The target is an Hpt domain-containing protein from Hyphomicrobiales.

Target sequence: MSAVSQQHFVSHPEPVTSLVFDEDHFARQTFGDFGLQQEIIALFLAQVDDARKALAAPMTTTAWRFMTHTLKGSAGAVGALRLAELAAGWELAGSPKDADMRLAILQQFESETAAFAAAARLYRN

Starting binder: SDDEDRRRIRRLREWLEAVDLEESVDRVAPKLARFIASIELDHPLRDLLARSLSVAQNSDDEEVKQEILRKLRDLLFRIIDAEEKQERR

Co-folded model of the target and the binder:
């Protein structure tokens, strides 16, 4: 039983997910220099870890805007486009209203961070 | 343009070499901020560098501040070196 051709019946919703790691973008930003690439990835992952720690507790509106805006820019710079999209949505939505929402945000963040770290494995020490 | 690019890279390197990390964070951070602003980097990468500087300025621990500034200065040298190598291709 072969599936009917997907071309006729498949609705292609606009992709919600960006690339986990736009490696071509990253190469252009870093001049293809592997040593620089390793340093940039290390720097970005340190910032991701700082954000993860901040999400473990309630945040002020000011701290939330700073963290999400910075994460959006940093993720975009390295080509972590799904993380950038996630941070952009958080910036627009505002800080989580309760612990359940914050936990859901944290779980989503940890999942997407793991995906990025796996995709960028070549550039990790 | 080749000569202009080589002179620009040399000036940037000399400027970065003149940044004295034994100075206080309040003196060093603005110098690095001006350097980051002067680099012809892609806009997204500049944002990452500016974030790193902001983290240093917001730290409560003077030794942590100094270490972050040192690492940032070293990273800026690496960026200059990478740009120079690309030009030679």

Every structure and every effect on binding described here comes from computation, not from an experiment.

Briefly: Leu75Asp and predicted binding?

The mutation impairs it. In the starting design, our first reference, Leu75 sits in the binder's fourth helix and rests against the target's Glu39 and Ile40. With aspartate there, no reliable bound arrangement emerges. A likely reason is that a negative charge suits neither the acidic Glu39 nor the nonpolar Ile40. Leucine stays.

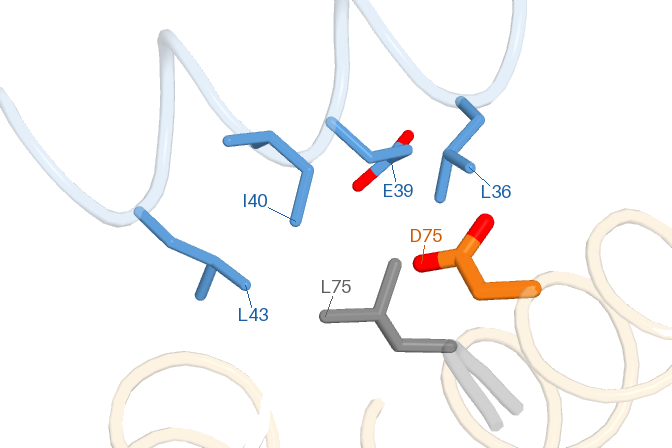
Leu75Asp near the target's Leu36, Glu39, Ile40 and Leu43, with the old side chain in gray, the new one in orange and target residues in blue. Dashes in these pictures mark polar contacts in a single prediction; the text counts only contacts that most of the models share.

True or false: Leu75Ile makes the design a weaker predicted binder of the target.

False, it is predicted to become a stronger one. Isoleucine keeps the contacts with the target's Glu39 and Ile40 and also reaches Leu43, so its branched, nonpolar shape seems to fit this patch better. Elsewhere, the binder's Lys71 and Arg78 form salt bridges with Glu39 and Asp33, respectively, while its Asp42 lets go of Gln29 and its Arg51 leaves Phe66. This design becomes the reference.

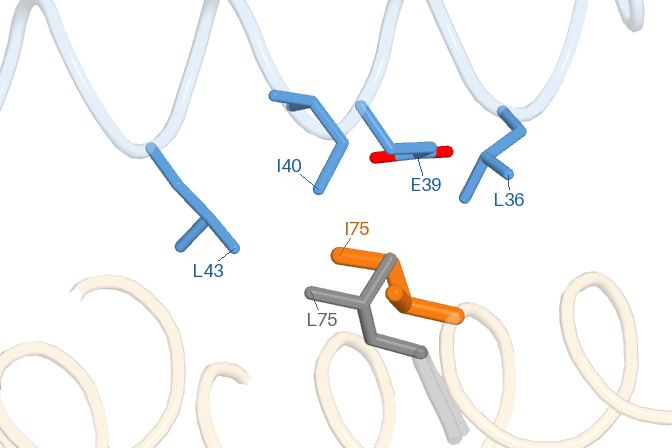
Leu75Ile with the target's Leu36, Glu39, Ile40 and Leu43.

Could you kindly tell me whether Arg78Lys improves the predicted affinity for the target?

No, predicted affinity is steady. Arg78, in the binder's fourth helix, pairs with the target's Asp33 and lies against Gly35 and Leu36. Lysine loses the salt bridge but keeps the other contacts and adds Glu39. One long, positive side chain apparently serves about as well as the other, and the reference retains arginine.

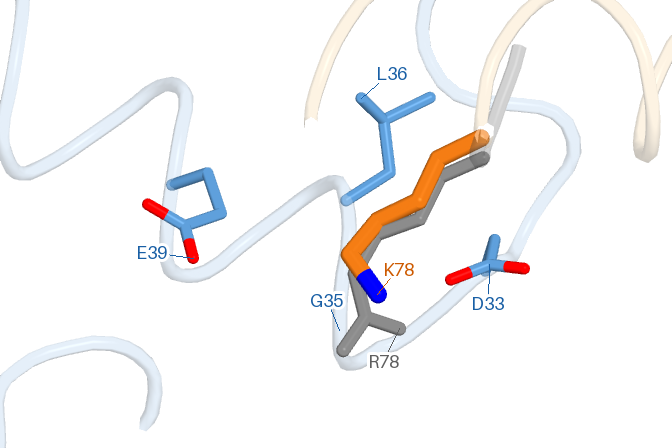
Arg78Lys with the target's Asp33, Gly35, Leu36 and Glu39.

What does Leu48Lys do to predicted binding?

It impairs it severely. From the binder's third helix, Leu48 nestles among the target's Ile40, Leu43, Phe44, Gln47 and Ser74, with a backbone hydrogen bond to Gln47. The lysine variant cannot be placed on the target with confidence. Burying a charge in this largely nonpolar site probably costs too much, and leucine is kept.

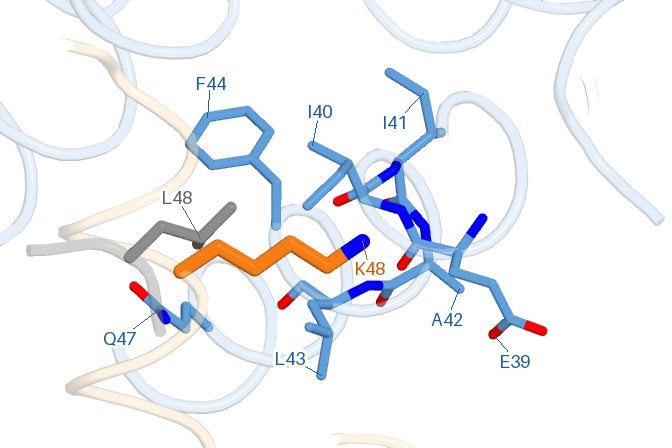
Leu48Lys, with the variant laid onto the earlier design's pose, beside target residues including Ile40, Leu43, Phe44 and Gln47.

True or false: Arg51Leu weakens the modelled binding.

True, modelled binding becomes weaker. Arg51, also in the binder's third helix, hydrogen-bonds to the target's Gln47 and leans on both that residue and Thr70. Leucine is shorter and its side chain cannot form hydrogen bonds, which may be why it suits these polar neighbours less well. The variant's position on the target is too uncertain to confirm that. Arginine remains.

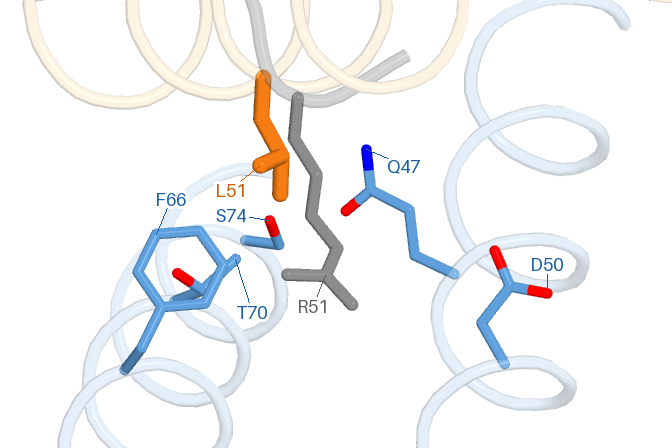
Arg51Leu with the target's Gln47, Asp50, Phe66, Thr70 and Ser74.

I'd be much obliged if you could tell me whether Pro44His improves the computed affinity.

No, computed affinity stays about level. Pro44, near the start of the binder's third helix, touches the target's Gln29. Histidine meets Ala77 instead, and the binder's Leu48 loses contact with Ile40. This looks like an exchange of packing with no net benefit, so the reference is unchanged.

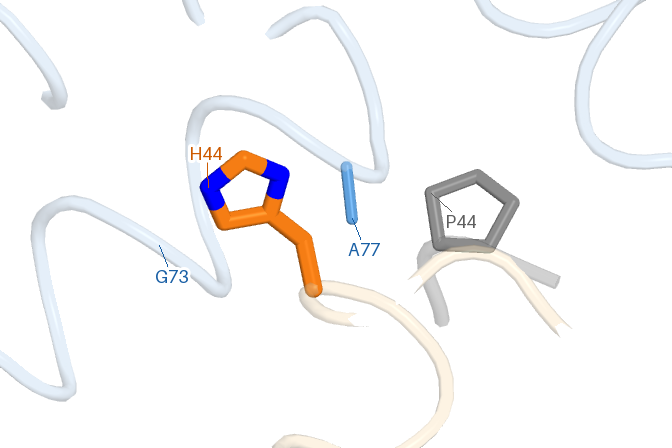
Pro44His, with the old binder laid onto the new pose, beside the target's Gly73 and Ala77.

Briefly: Arg78Asp and expected binding?

Essentially no effect is predicted. The binder gives up arginine's salt bridge to the target's Asp33 and its packing against Gly35 and Leu36, and the aspartate sits close to the like-charged Glu39. The binder's Lys71 also loses its bridge to Glu39, and its Ile75 slips off Leu43. These losses do not account for so mild a result, which suggests that a positive charge at position 78 is dispensable. The mutation is not adopted.

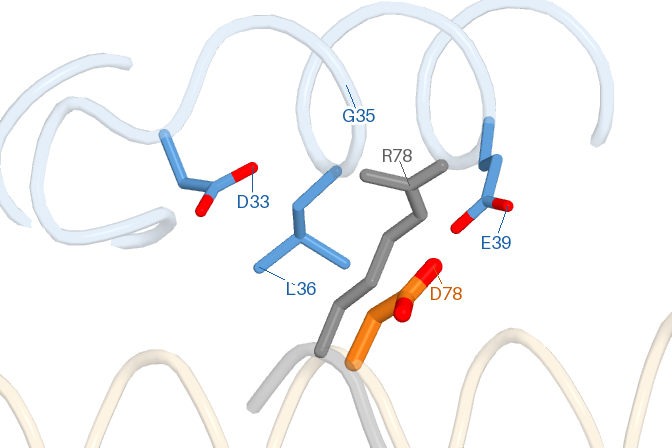
Arg78Asp with the target's Asp33, Gly35, Leu36 and Glu39.

True or false: Pro44Asp leaves the design a weaker binder in the predictions.

False, the design is predicted to bind more strongly. In place of proline's contact with the target's Gln29, aspartate hydrogen-bonds to His25 and lies against both His25 and Ala77. Histidine at this position also reached Ala77 without benefit, so the new hydrogen bond is the more plausible cause. Aspartate also tends to be comfortable at the start of a helix.

Nearby, the binder's Asp42 returns to Gln29, its Arg51 bonds to the backbone of His69, and its Leu48 gains Val78 while losing Phe44 and the backbone bond to Gln47. The salt bridge from the binder's Lys71 to Glu39 disappears. Asp44 joins Ile75 in the reference.

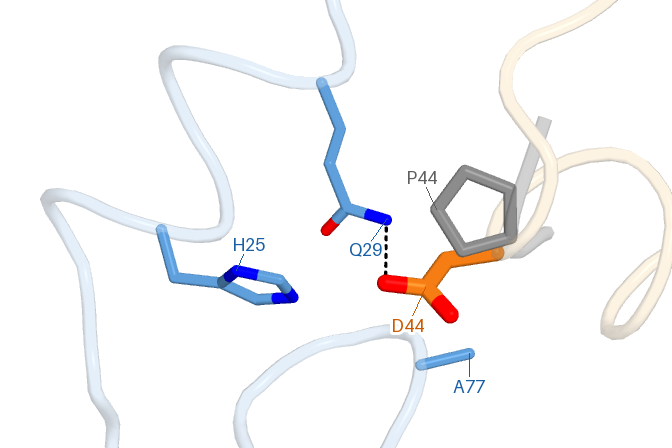
Pro44Asp with the target's His25, Gln29 and Ala77.

Would you be so kind as to say whether Arg78Val improves the predicted affinity?

No, predicted affinity drops. In the current reference, the binder's Arg78 lies along the target's Gly35, Leu36 and Glu39 and forms a salt bridge with Glu39. Valine retains only Leu36, although the binder's Lys71 takes over the pairing with Glu39. Lost charge or reach is an incomplete explanation, since the short, acidic aspartate was tolerated on the previous reference. The contacts leave this difference unresolved, and arginine stays.

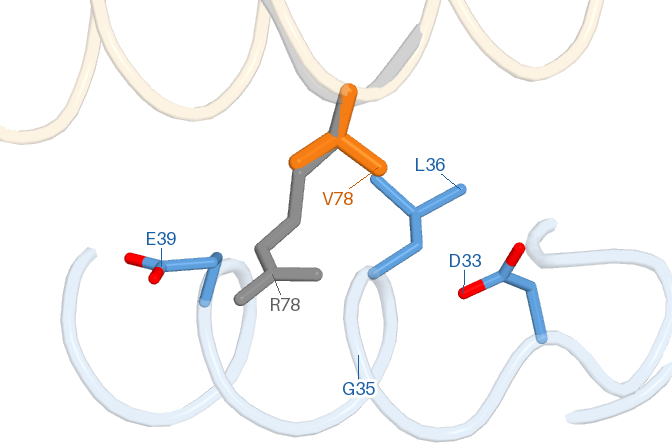
Arg78Val with the target's Asp33, Gly35, Leu36 and Glu39.

In short, how does Ala82Leu affect computed binding?

It improves it greatly. Ala82, toward the end of the binder's fourth helix, only grazes the target's Asp33. Leucine extends to Phe31, Asp33 and Leu36, probably covering nonpolar surface that alanine is too small to reach. The binder's Arg78 also regains its salt bridge to Asp33, while its Arg51 loses the bond to the His69 backbone. Leu82 is carried forward in the new reference.

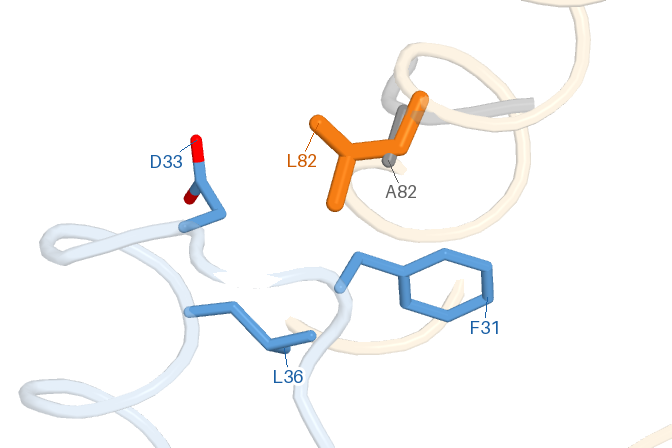
Ala82Leu with the target's Phe31, Asp33 and Leu36.

True or false: Gln86Asp is predicted to weaken binding.

False; predicted binding barely shifts. Gln86 lies a turn further along the binder's fourth helix and just brushes the target's Phe31. Aspartate makes no consistent contact with the target, but there seems to be little to lose at this edge of the interface. The reference keeps glutamine.

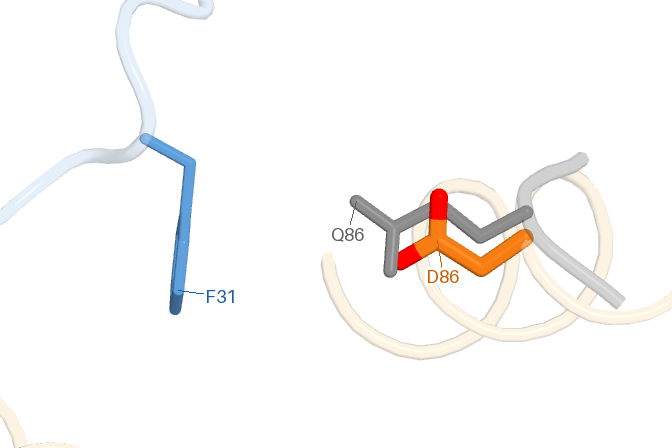
Gln86Asp beside the target's Phe31.

I'd be grateful to know whether Lys71His improves the modelled affinity.

Yes, modelled affinity improves. In the reference, Lys71 of the binder's fourth helix rests on the target's Ala42 and Leu43, with no salt bridge to Glu39. Histidine preserves that packing and adds a hydrogen bond to Glu39, so its compact ring may be better placed to do both jobs.

The surroundings adjust too. The binder's Ile68 now meets Leu43 and its Asp74 meets Glu39, whereas its Leu72 leaves Leu43, its Leu82 leaves Leu36 and its Arg78 unpairs from Asp33. His71 enters the reference.

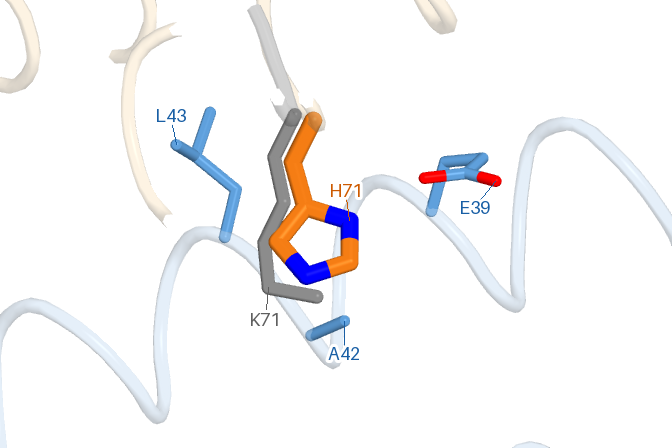
Lys71His with the target's Glu39, Ala42 and Leu43.

Briefly: Asn58Ser and predicted binding?

There is no appreciable effect. Asn58, late in the binder's third helix, touches the target's Phe66, and serine does the same. Either small polar side chain appears adequate for this contact, so the reference stands.

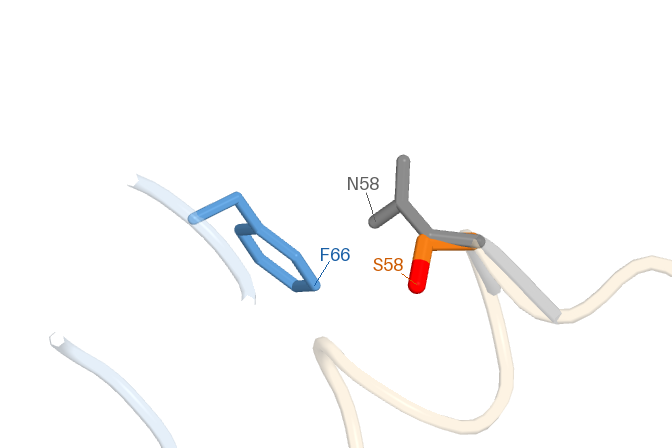
Asn58Ser beside the target's Phe66.

True or false: Ser52Asn makes the design a weaker binder, as computed.

True, its computed binding weakens. Ser52, in the binder's third helix, sits against the target's Leu43 and hydrogen-bonds to Gln47. Asparagine keeps both interactions and adds packing against Gln47, so the local contacts do not explain the decline. Further away, the binder's Asp44 loses its hydrogen bond to His25 and touches Gln29, while its Leu72 returns to Leu43. The larger side chain may nudge the helix enough to break that useful bond. Serine is retained.

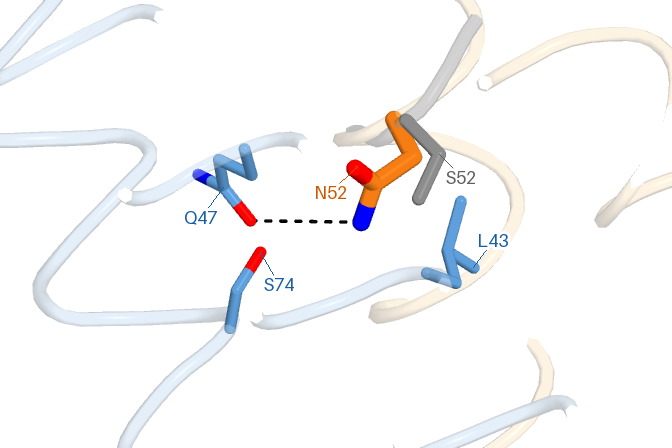
Ser52Asn with the target's Leu43, Gln47 and Ser74.

Might I ask whether Ser59Met improves the predicted affinity?

No, predicted affinity drops sharply. Ser59, in the loop between the binder's third and fourth helices, hydrogen-bonds to the target's Asp50. Methionine still touches Asp50 but cannot replace that bond. The binder's Val55 and Val64 both lose Asp50, and its Asp61 loses a salt bridge to Lys53.

A bulky nonpolar side chain seems to pry this polar end of the interface apart. New contacts from the binder's Asp42 to Gln29 and from its Leu72 to Leu43 do not compensate, and serine stays.

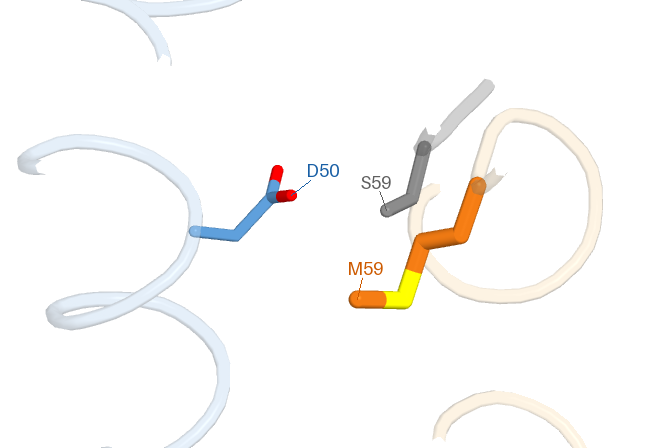
Ser59Met beside the target's Asp50.

Briefly: Leu49Asn and modelled binding?

The mutation impairs it badly. Leu49, in the binder's third helix, makes only glancing contact with the target's Leu43, as does asparagine. The only other change is that the binder's Asp44 touches Gln29, so the contacts do not explain the loss. Leucine may instead support the binder's own fold, which a polar residue with less liking for helices could unsettle. The reference keeps Leu49.

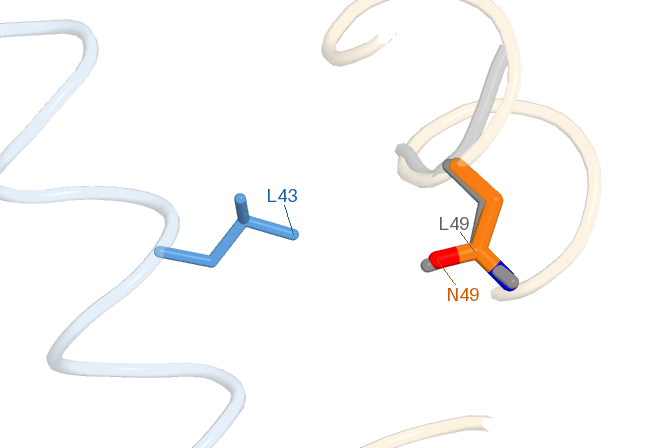
Leu49Asn beside the target's Leu43.

The best design overall carries Pro44Asp, Lys71His, Leu75Ile and Ala82Leu. It is predicted to bind far better than the starting design, and its interface is modelled with confidence.

Final binder: SDDEDRRRIRRLREWLEAVDLEESVDRVAPKLARFIASIELDHDLRDLLARSLSVAQNSDDEEVKQEILRHLRDILFRIIDLEEKQERR

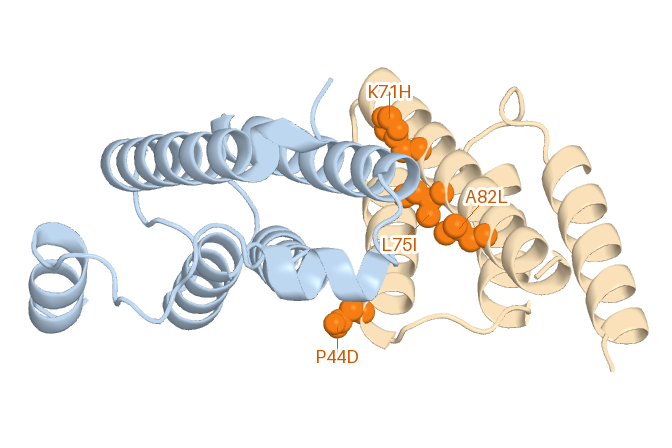
The whole final complex, with the target in pale blue, the binder in pale orange and the side chains that differ from the start as orange spheres.

What, then, does this target want from a binder?

The predictions favor a nonpolar centre, with binder Leu48 and Ile75 covering the target's Ile40 and Leu43. Leucine is strongly preferred to alanine at binder position 82, beside the target's loop around Asp33, although its contacts with Phe31 and Leu36 do not persist in the final model.

Around that centre, they favor well-placed hydrogen bonds, from binder Asp44 to target His25, His71 to Glu39, Ser52 to Gln47 and Ser59 to Asp50. Arginine fares better than leucine at binder position 51, though it touches only Gly73 in the final model. Positions 58 and 86 accept the small polar replacements tried, and position 78 tolerates either charge but fares worse with valine.

The changes the predictions disfavor most clearly are lysine at 48 or aspartate at 75, larger side chains in place of the serines at 52 and 59, and a polar replacement for Leu49, even though that residue scarcely meets the target.